The target is a FAS1 domain-containing protein.

Target sequence: MPGIRTAKFAALLAGGVLALTLGACGDTVSSGRTGSPSTAEPTVPTAASAPEQPFGPACPAEAGRGGAGSDPVVTAASHIPQLSILVAAIGTAGLANTLDSAQAVTLFAPTDDAFAKLSEPELAALLADRDELARVVAYHVVPRRVAPTALAGAHPTLQGGDLVVTGAVDDFTVNGGAQVVCGDIGTANATVYLVDTLLVPPAR

Starting binder sequence: NNYYFGDGADDEAFAMEFIIQIQRGMEKNAGYKDPHARRKLMEIFRRIRRAFERLIDARRRRRRDRDHN

A model of the two together, with the target as the first chain:
Amino acid sequence: MPGIRTAKFAALLAGGVLALTLGACGDTVSSGRTGSPSTAEPTVPTAASAPEQPFGPACPAEAGRGGAGSDPVVTAASHIPQLSILVAAIGTAGLANTLDSAQAVTLFAPTDDAFAKLSEPELAALLADRDELARVVAYHVVPRRVAPTALAGAHPTLQGGDLVVTGAVDDFTVNGGAQVVCGDIGTANATVYLVDTLLVPPAR
Amino acid sequence: NNYYFGDGADDEAFAMEFIIQIQRGMEKNAGYKDPHARRKLMEIFRRIRRAFERLIDARRRRRRDRDHN
Repeated sequence: MPGIRTAKFAALLAGGVLALTLGACGDTVSSGRTGSPSTAEPTVPTAASAPEQPFGPACPAEAGRGGAGSDPVVTAASHIPQLSILVAAIGTAGLANTLDSAQAVTLFAPTDDAFAKLSEPELAALLADRDELARVVAYHVVPRRVAPTALAGAHPTLQGGDLVVTGAVDDFTVNGGAQVVCGDIGTANATVYLVDTLLVPPAR
Repeated sequence: NNYYFGDGADDEAFAMEFIIQIQRGMEKNAGYKDPHARRKLMEIFRRIRRAFERLIDARRRRRRDRDHN
């Protein structure tokens, strides 16, 4: 029921005339005042703050290219060869349009190698039931964008259970067992983190 | 909600759709440059197809047994 507080917070933020100090975060970027700061900032700070480039030991070539950033999340994922099974799962579960139309999501994307770790009975369980497949897919989706600097912690998923992320900087583990092998892949509506292990939702 | 068979035909169609979608992704990726990734995906796909065939065989046997009795 706590949804009531969101409306009040919005009003307070509107009064947050900290717009004057807005520059503190966005403007104070000392790239300064010379027109748009777009020119200055090839700088070291990009690596220290919220890097715009994917990180991790197994980033596919398709993940860091400018093309992915203009596509919605499932469309972008369909161009990454290592996500072939996930893309099929999303489509078959009937979630492709939902995820591509979403305003902001974070996708923890199991690679094809992650699916390879499943036993044949576990694979059969995904094939047996559309609702179960959809539930598993939804557990990989957090319905907001989560940057790497905010990635550690608990994140409620579209399925309802939490993902618990531990680690920092460029080394993150999900639910104590799934390693992020490439993170911060940008799409038009999503941030994507590739994981090497399928995330299993809590039992119903 | 558990093991109620659903309509059998709908279950087979769902599992077949999943197999078809994986196959389409593999064909799309065949134009990409990484033959190692393609080979790994083919092996995973064969395992998924075996799981599918076993699932379908088991469901068809159960349906046949009920119809016979």

Nothing here is measured in the laboratory: every structure and every effect on binding is a computational prediction.

## Variant 1: F14M/N29Y

F14M/N29Y appears to impair predicted binding severely. In the starting binder's first helix, Phe14 lies against the target's Thr92, Leu127 to Arg130 and Leu133, while Asn29 hydrogen-bonds to target Ser84. The variant cannot be placed reliably, and neither mutation can be singled out.

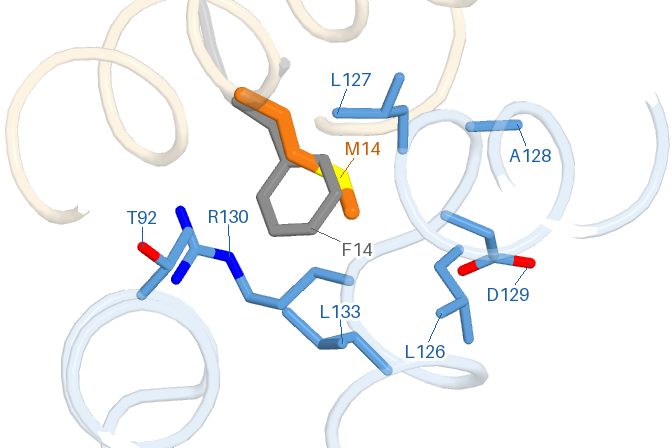
F14M on the earlier design's pose, with the old side chain gray, the new one orange and target residues, including Thr92 and Leu133, blue. In every panel, a dashed line is a polar contact in that particular model; the description keeps to bonds found in a majority of the models.

## Variant 2: F14M/L55I

Modelled engagement of the target by the F14M/L55I variant wanes sharply, again leaving no dependable structure. Leu55, on the binder's second helix, originally contacts target Leu127 and Ala128. The shared F14M casts suspicion on losing the aromatic ring, without isolating it.

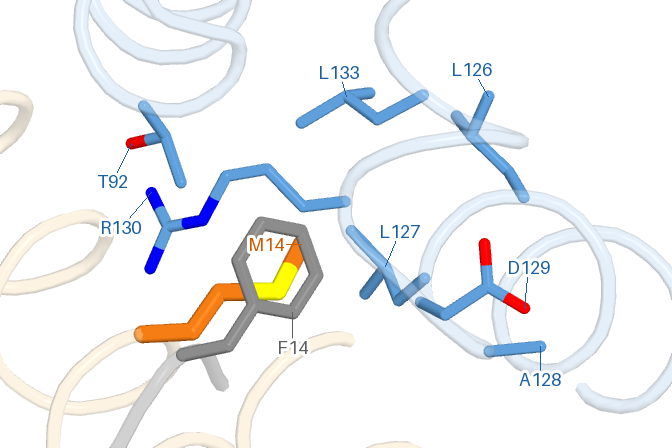
F14M beside target Thr92, Leu127 and Arg130.

## Variant 3: A37H

A37H probably binds more tightly than the starting design, by prediction. Ala37, on the second helix, has no lasting target contact. Histidine reaches the target's Pro81 and Gln82, hydrogen-bonding to the Pro81 backbone and to Asp112. A longer polar side chain seems to recruit unused partners, and A37H is carried forward.

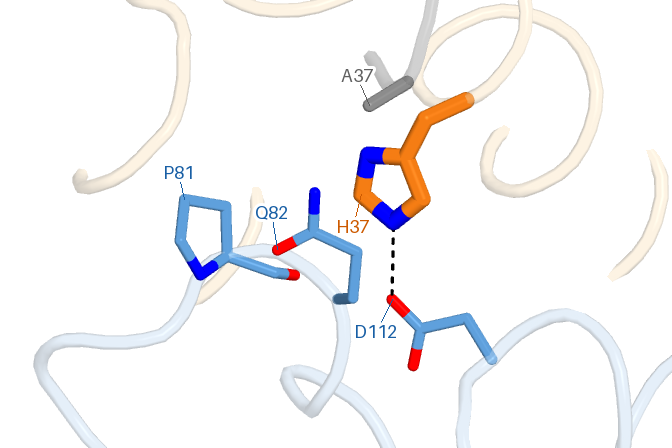
A37H with target Pro81, Gln82 and Asp112.

## Variant 4: F14G

With F14G, the binder is expected to hold the target more loosely. Glycine only grazes target Thr92 and Arg130, and binder Phe18 loses target Leu133. A new salt bridge from binder Glu17 to target Arg130 evidently cannot replace the ring's broad nonpolar surface.

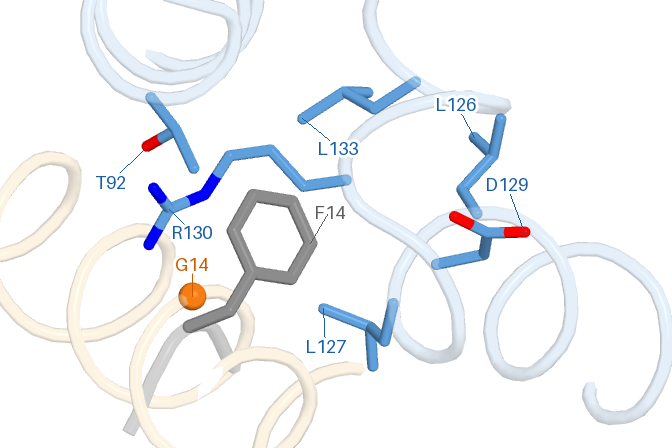
F14G near target Thr92, Arg130 and Leu133.

## Variant 5: L55I

L55I appears to weaken predicted binding. Isoleucine contacts target Leu127, which Leu55 now only brushes, but binder Ala15 loses that same leucine and binder His37 loses target Pro81. The branched side chain may shift the binder slightly, at a cost elsewhere.

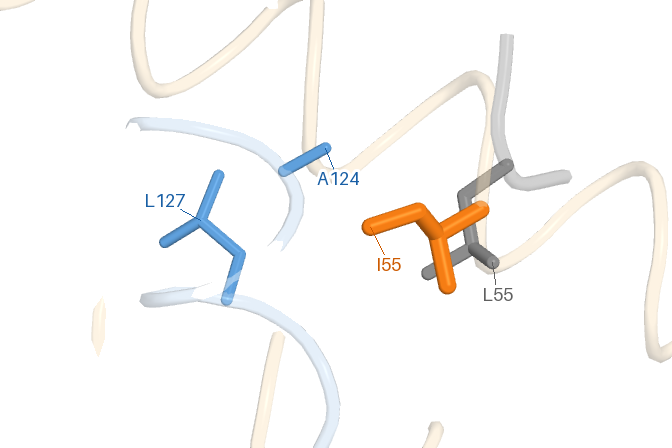
L55I beside target Ala124 and Leu127.

## Variant 6: E17L/F18L

Computed engagement by the E17L/F18L variant falls steeply. Binder position 17 keeps its contact with target Thr92. Phe18 spans the target's Ala88, Ala89, Thr92, Leu127 and Leu133, whereas leucine misses Ala89 and Leu133. An underfilled hydrophobic patch is plausible, although losing the glutamate may also matter.

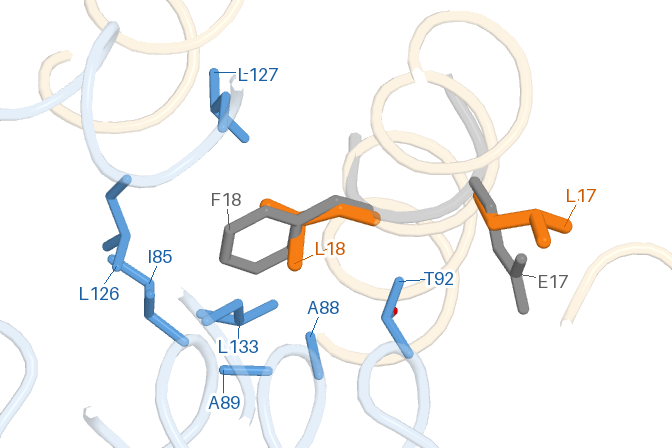
F18L and E17L with target Ala88, Ala89, Thr92 and Leu133.

## Variant 7: L41E

L41E is probably indistinguishable in predicted binding from the best design so far. Leu41 rests against target Ser84, Ile85 and Asp112. Glutamate gives up those contacts and puts negative charge near Asp112, which loses its hydrogen bond to binder His37. New contacts from binder Met26 to target Ile85 and binder Arg50 to target Glu120 may compensate. Leu41 is retained.

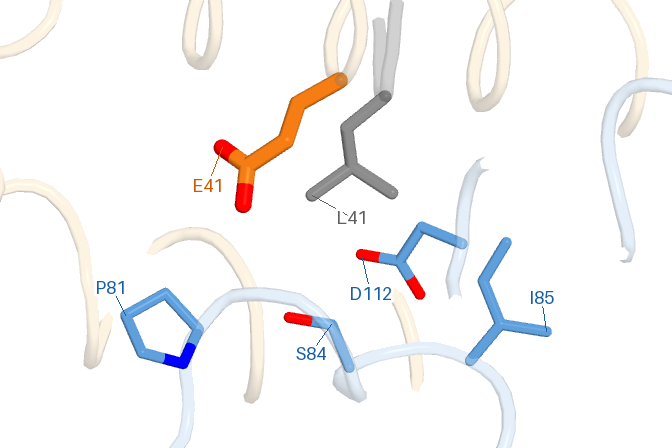
L41E near target Ser84, Ile85 and Asp112.

## Variant 8: K28L/N29Q

Once K28L/N29Q is introduced, the modelled binder binds more loosely. Gln29 preserves the asparagine's contacts with target Pro81 and Ser84, but Leu28 cannot make the lysine's hydrogen bond to target Ser78. Binder Ile22 also leaves target Ile85. Either loss could contribute.

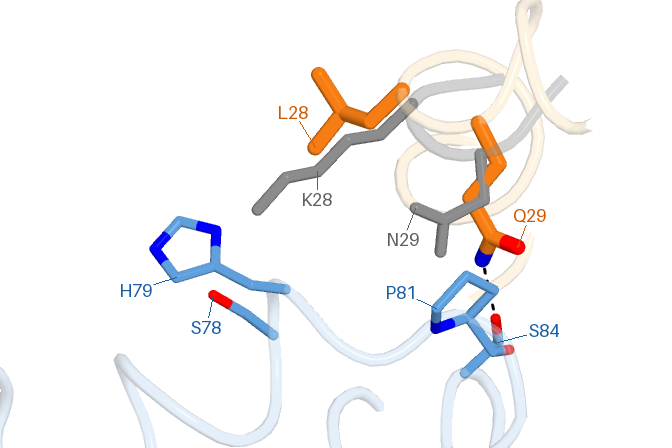
N29Q and K28L with target Ser78, Pro81 and Ser84.

## Variant 9: Q21T/N29H/I44K

Q21T/N29H/I44K appears to damage predicted binding badly, and no reliable complex emerges. Beforehand, binder Gln21 contacts target Ala88, Asn29 bonds to target Ser84, and Ile44 sits against target Ile85, Asp112 and Ala116. Lysine may suit that partly nonpolar site poorly, but the three effects are inseparable.

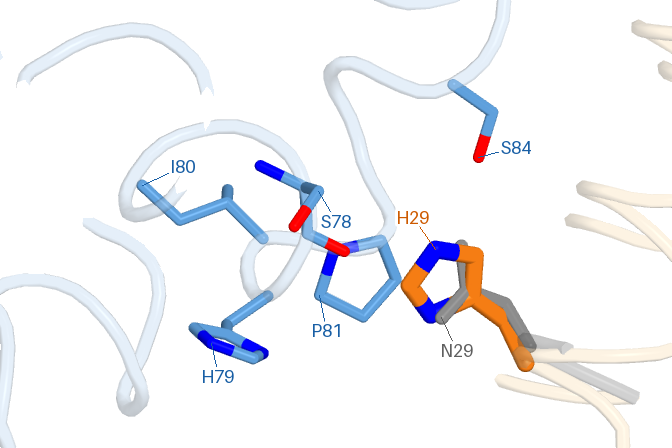
N29H near target Pro81 and Ser84.

## Variant 10: F18A/L41H/I44M

Predicted engagement by the F18A/L41H/I44M variant collapses, with no trustworthy placement. Three hydrophobic contact residues change across both binder helices. Removing the Phe18 ring would leave the largest gap, though its share of the loss is unknown.

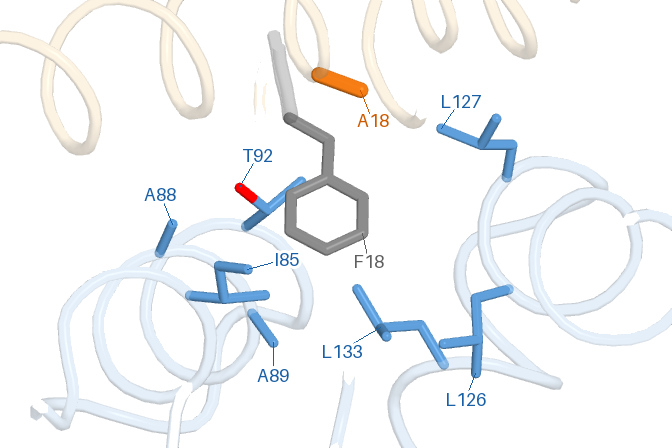
F18A on the earlier design's pose, with target Ala88, Leu127 and Leu133.

## Variant 11: F14M/K28G

F14M/K28G is probably looser in computed binding than the best design so far. Met14 keeps only Arg130 of the phenylalanine's target partners, and Gly28 forfeits the bond to target Ser78. Binder Ala15, Glu17 and Phe18 also shed contacts, suggesting that the ring helps seat the first helix.

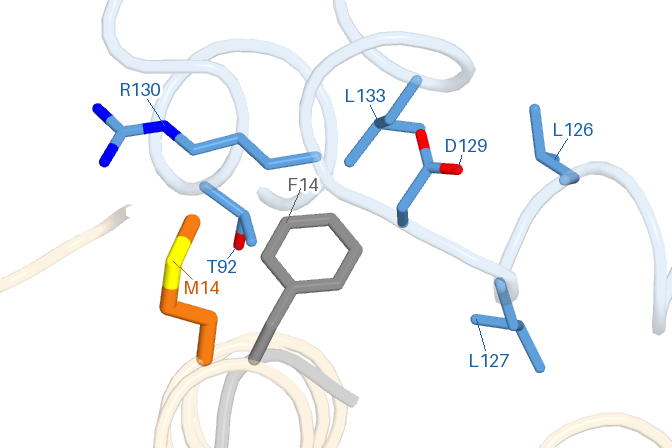
F14M with target Thr92, Leu127, Arg130 and Leu133.

## Variant 12: I44R

With I44R alone, the binder is predicted to bind far more loosely, and its position becomes uncertain. Although target Asp112 and Asp113 are close, Ile44 also covers target Ile85 and Ala116. A long, charged side chain presumably fits poorly between those nonpolar groups.

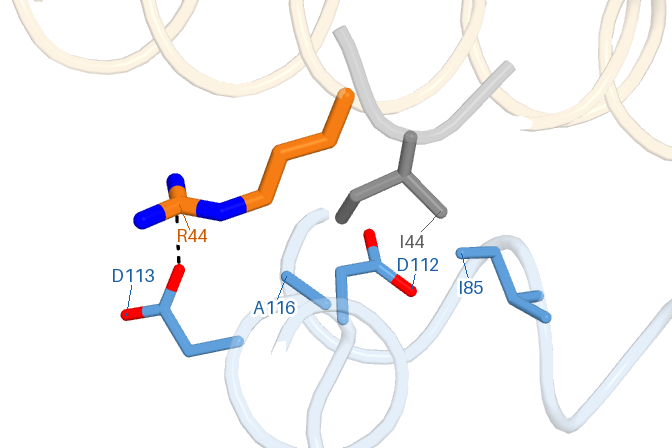
I44R near target Ile85, Asp112, Asp113 and Ala116.

## Variant 13: I48F/L55I

I48F/L55I appears to improve predicted binding. Ile48, on the second helix, meets target Leu123 and Leu127; phenylalanine adds Ile85 and Leu126. Ile55 contacts target Leu127. Elsewhere, binder Phe18 and Ile19 gain target Leu126 and Leu127 respectively, and binder Arg47 forms a salt bridge with target Glu120. Because L55I alone is unfavorable, the gain likely comes from the ring filling this hydrophobic site. Both mutations are carried forward.

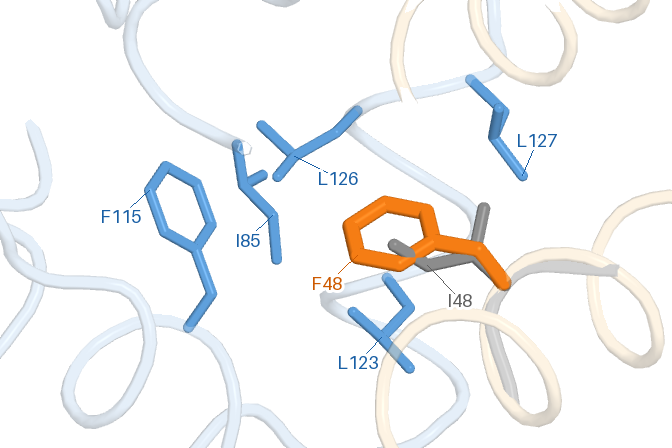
I48F among target Ile85, Leu123, Leu126 and Leu127.

## Variant 14: D11N/Q21N/H36E

Modelled engagement by the D11N/Q21N/H36E variant intensifies. Asp11 only skims target Ala128, whereas Asn11 hydrogen-bonds to its backbone, consistent with an amide's ability to donate a bond. Asn21 keeps the glutamine's contact with target Ala88 and adds a hydrogen bond to target Thr92. Binder position 36 makes no persistent contact before or after. The new bonds may explain the gain, but no mutation is tested separately, and all three are kept.

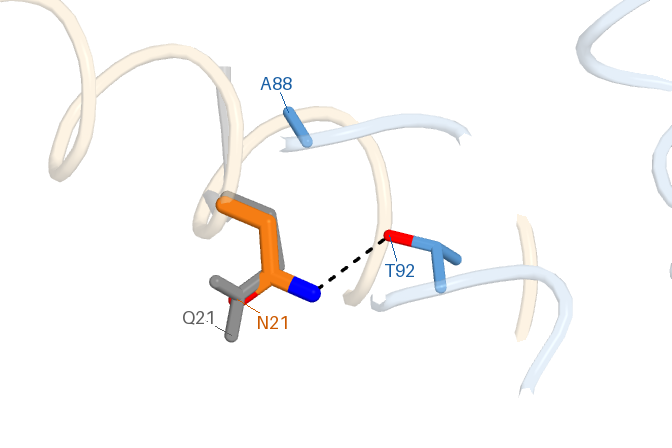
Q21N with target Ala88 and Thr92.

## Variant 15: G25F/I44R

G25F/I44R is probably far looser, as modelled, than the best design so far. Gly25 hardly reaches target Ser84, while phenylalanine contacts Ser84, Val87 and Ala88. Arg44 forms a salt bridge with target Asp113 but loses Ile85. Binder Lys40 gives up its own bridge to Asp113, and binder Asn11 and His37 lose hydrogen bonds. The new salt bridge thus seems merely to replace another, and the value of Phe25 remains unknown.

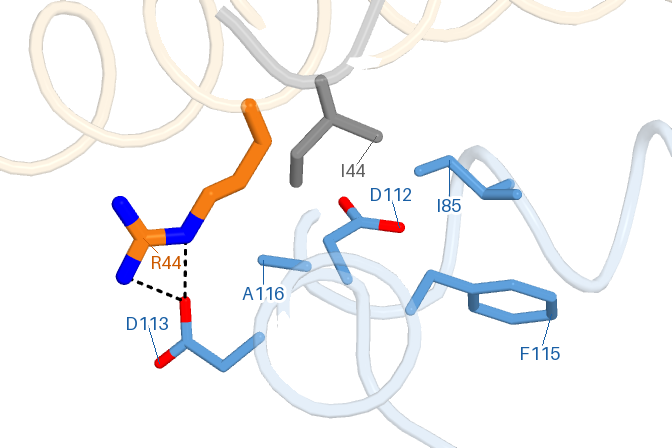
I44R with target Ile85, Asp112, Asp113 and Ala116.

## Variant 16: F14M/N29Y/I44R

Once F14M/N29Y/I44R is introduced, expected binding is much weaker, and no credible arrangement is found. The variant replaces the Phe14 ring, the Asn29 amide that bonds to target Ser84, and the Ile44 side chain covering target Ile85. The result agrees with variants 1 and 12.

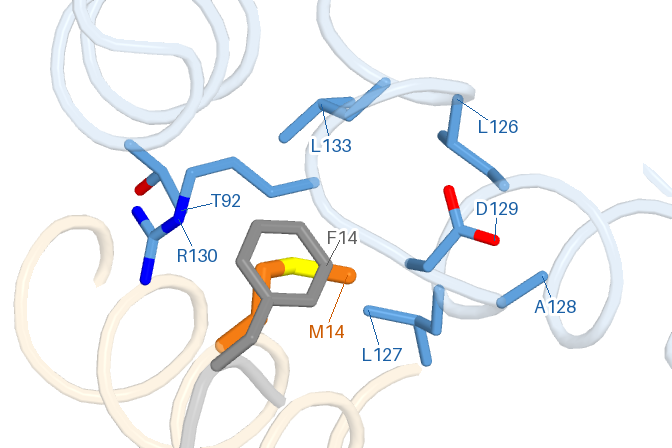
F14M near target Thr92, Leu127 and Leu133.

## Variant 17: F14V/H37L

F14V/H37L appears to impair predicted binding. Of the phenylalanine's target partners, Val14 retains only Asp129 and Arg130. Leu37 still touches target Gln82 but loses Pro81 and cannot hydrogen-bond to Asp112. Binder Phe18 exchanges target Leu126 for Ile85. Both mutations remove contacts, so both may contribute.

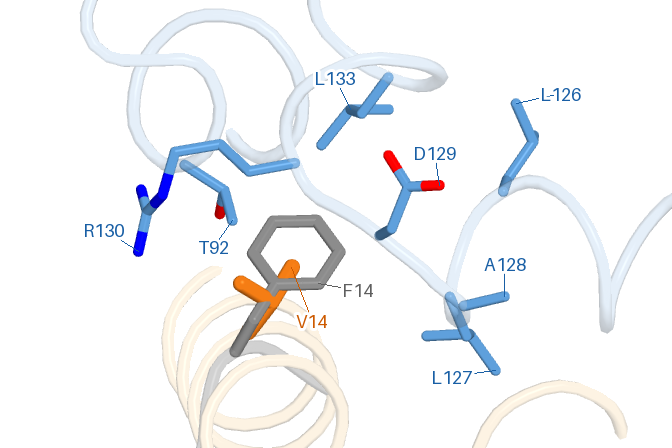
F14V with target Leu127, Asp129, Arg130 and Leu133.

## What the target favors

The best design overall is variant 14, carrying D11N/Q21N/H36E/A37H/I48F/L55I. It has a confidently modelled interface and is predicted to bind far better than the starting design.

Final binder sequence: NNYYFGDGADNEAFAMEFIINIQRGMEKNAGYKDPEHRRKLMEIFRRFRRAFERIIDARRRRRRDRDHN

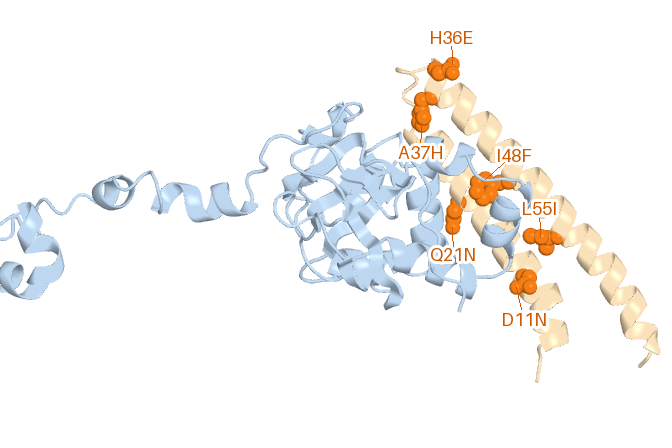
The final complex, with the target pale blue, the binder pale orange and side chains that differ from the start as orange spheres.

The predictions favor aromatic residues at binder positions 14, 18 and 48, covering the target surface formed by Ile85, Ala88, Ala89, Thr92, Leu123, Leu126, Leu127 and Leu133. They also favor isoleucine at position 44, against target Ile85 and Ala116. Every variant replacing Phe14, Phe18 or Ile44 fares worse, although only F14G and I44R isolate those positions.

Around this core, the predictions favor polar partners. Binder His37, bonded to target Asp112, has the clearest support. Asparagines at 11, 21 and 29 bond to the target's Ala128 backbone, Thr92 and Ser84, while binder Glu17, Lys40 and Arg47 pair with target Arg130, Asp113 and Glu120. Position 41 tolerates glutamate without benefit, and Ile55 is supported only alongside Phe48. The changes to avoid, on these predictions, are shrinking the aromatic side chains and placing positive charge at position 44, even with acidic target residues nearby.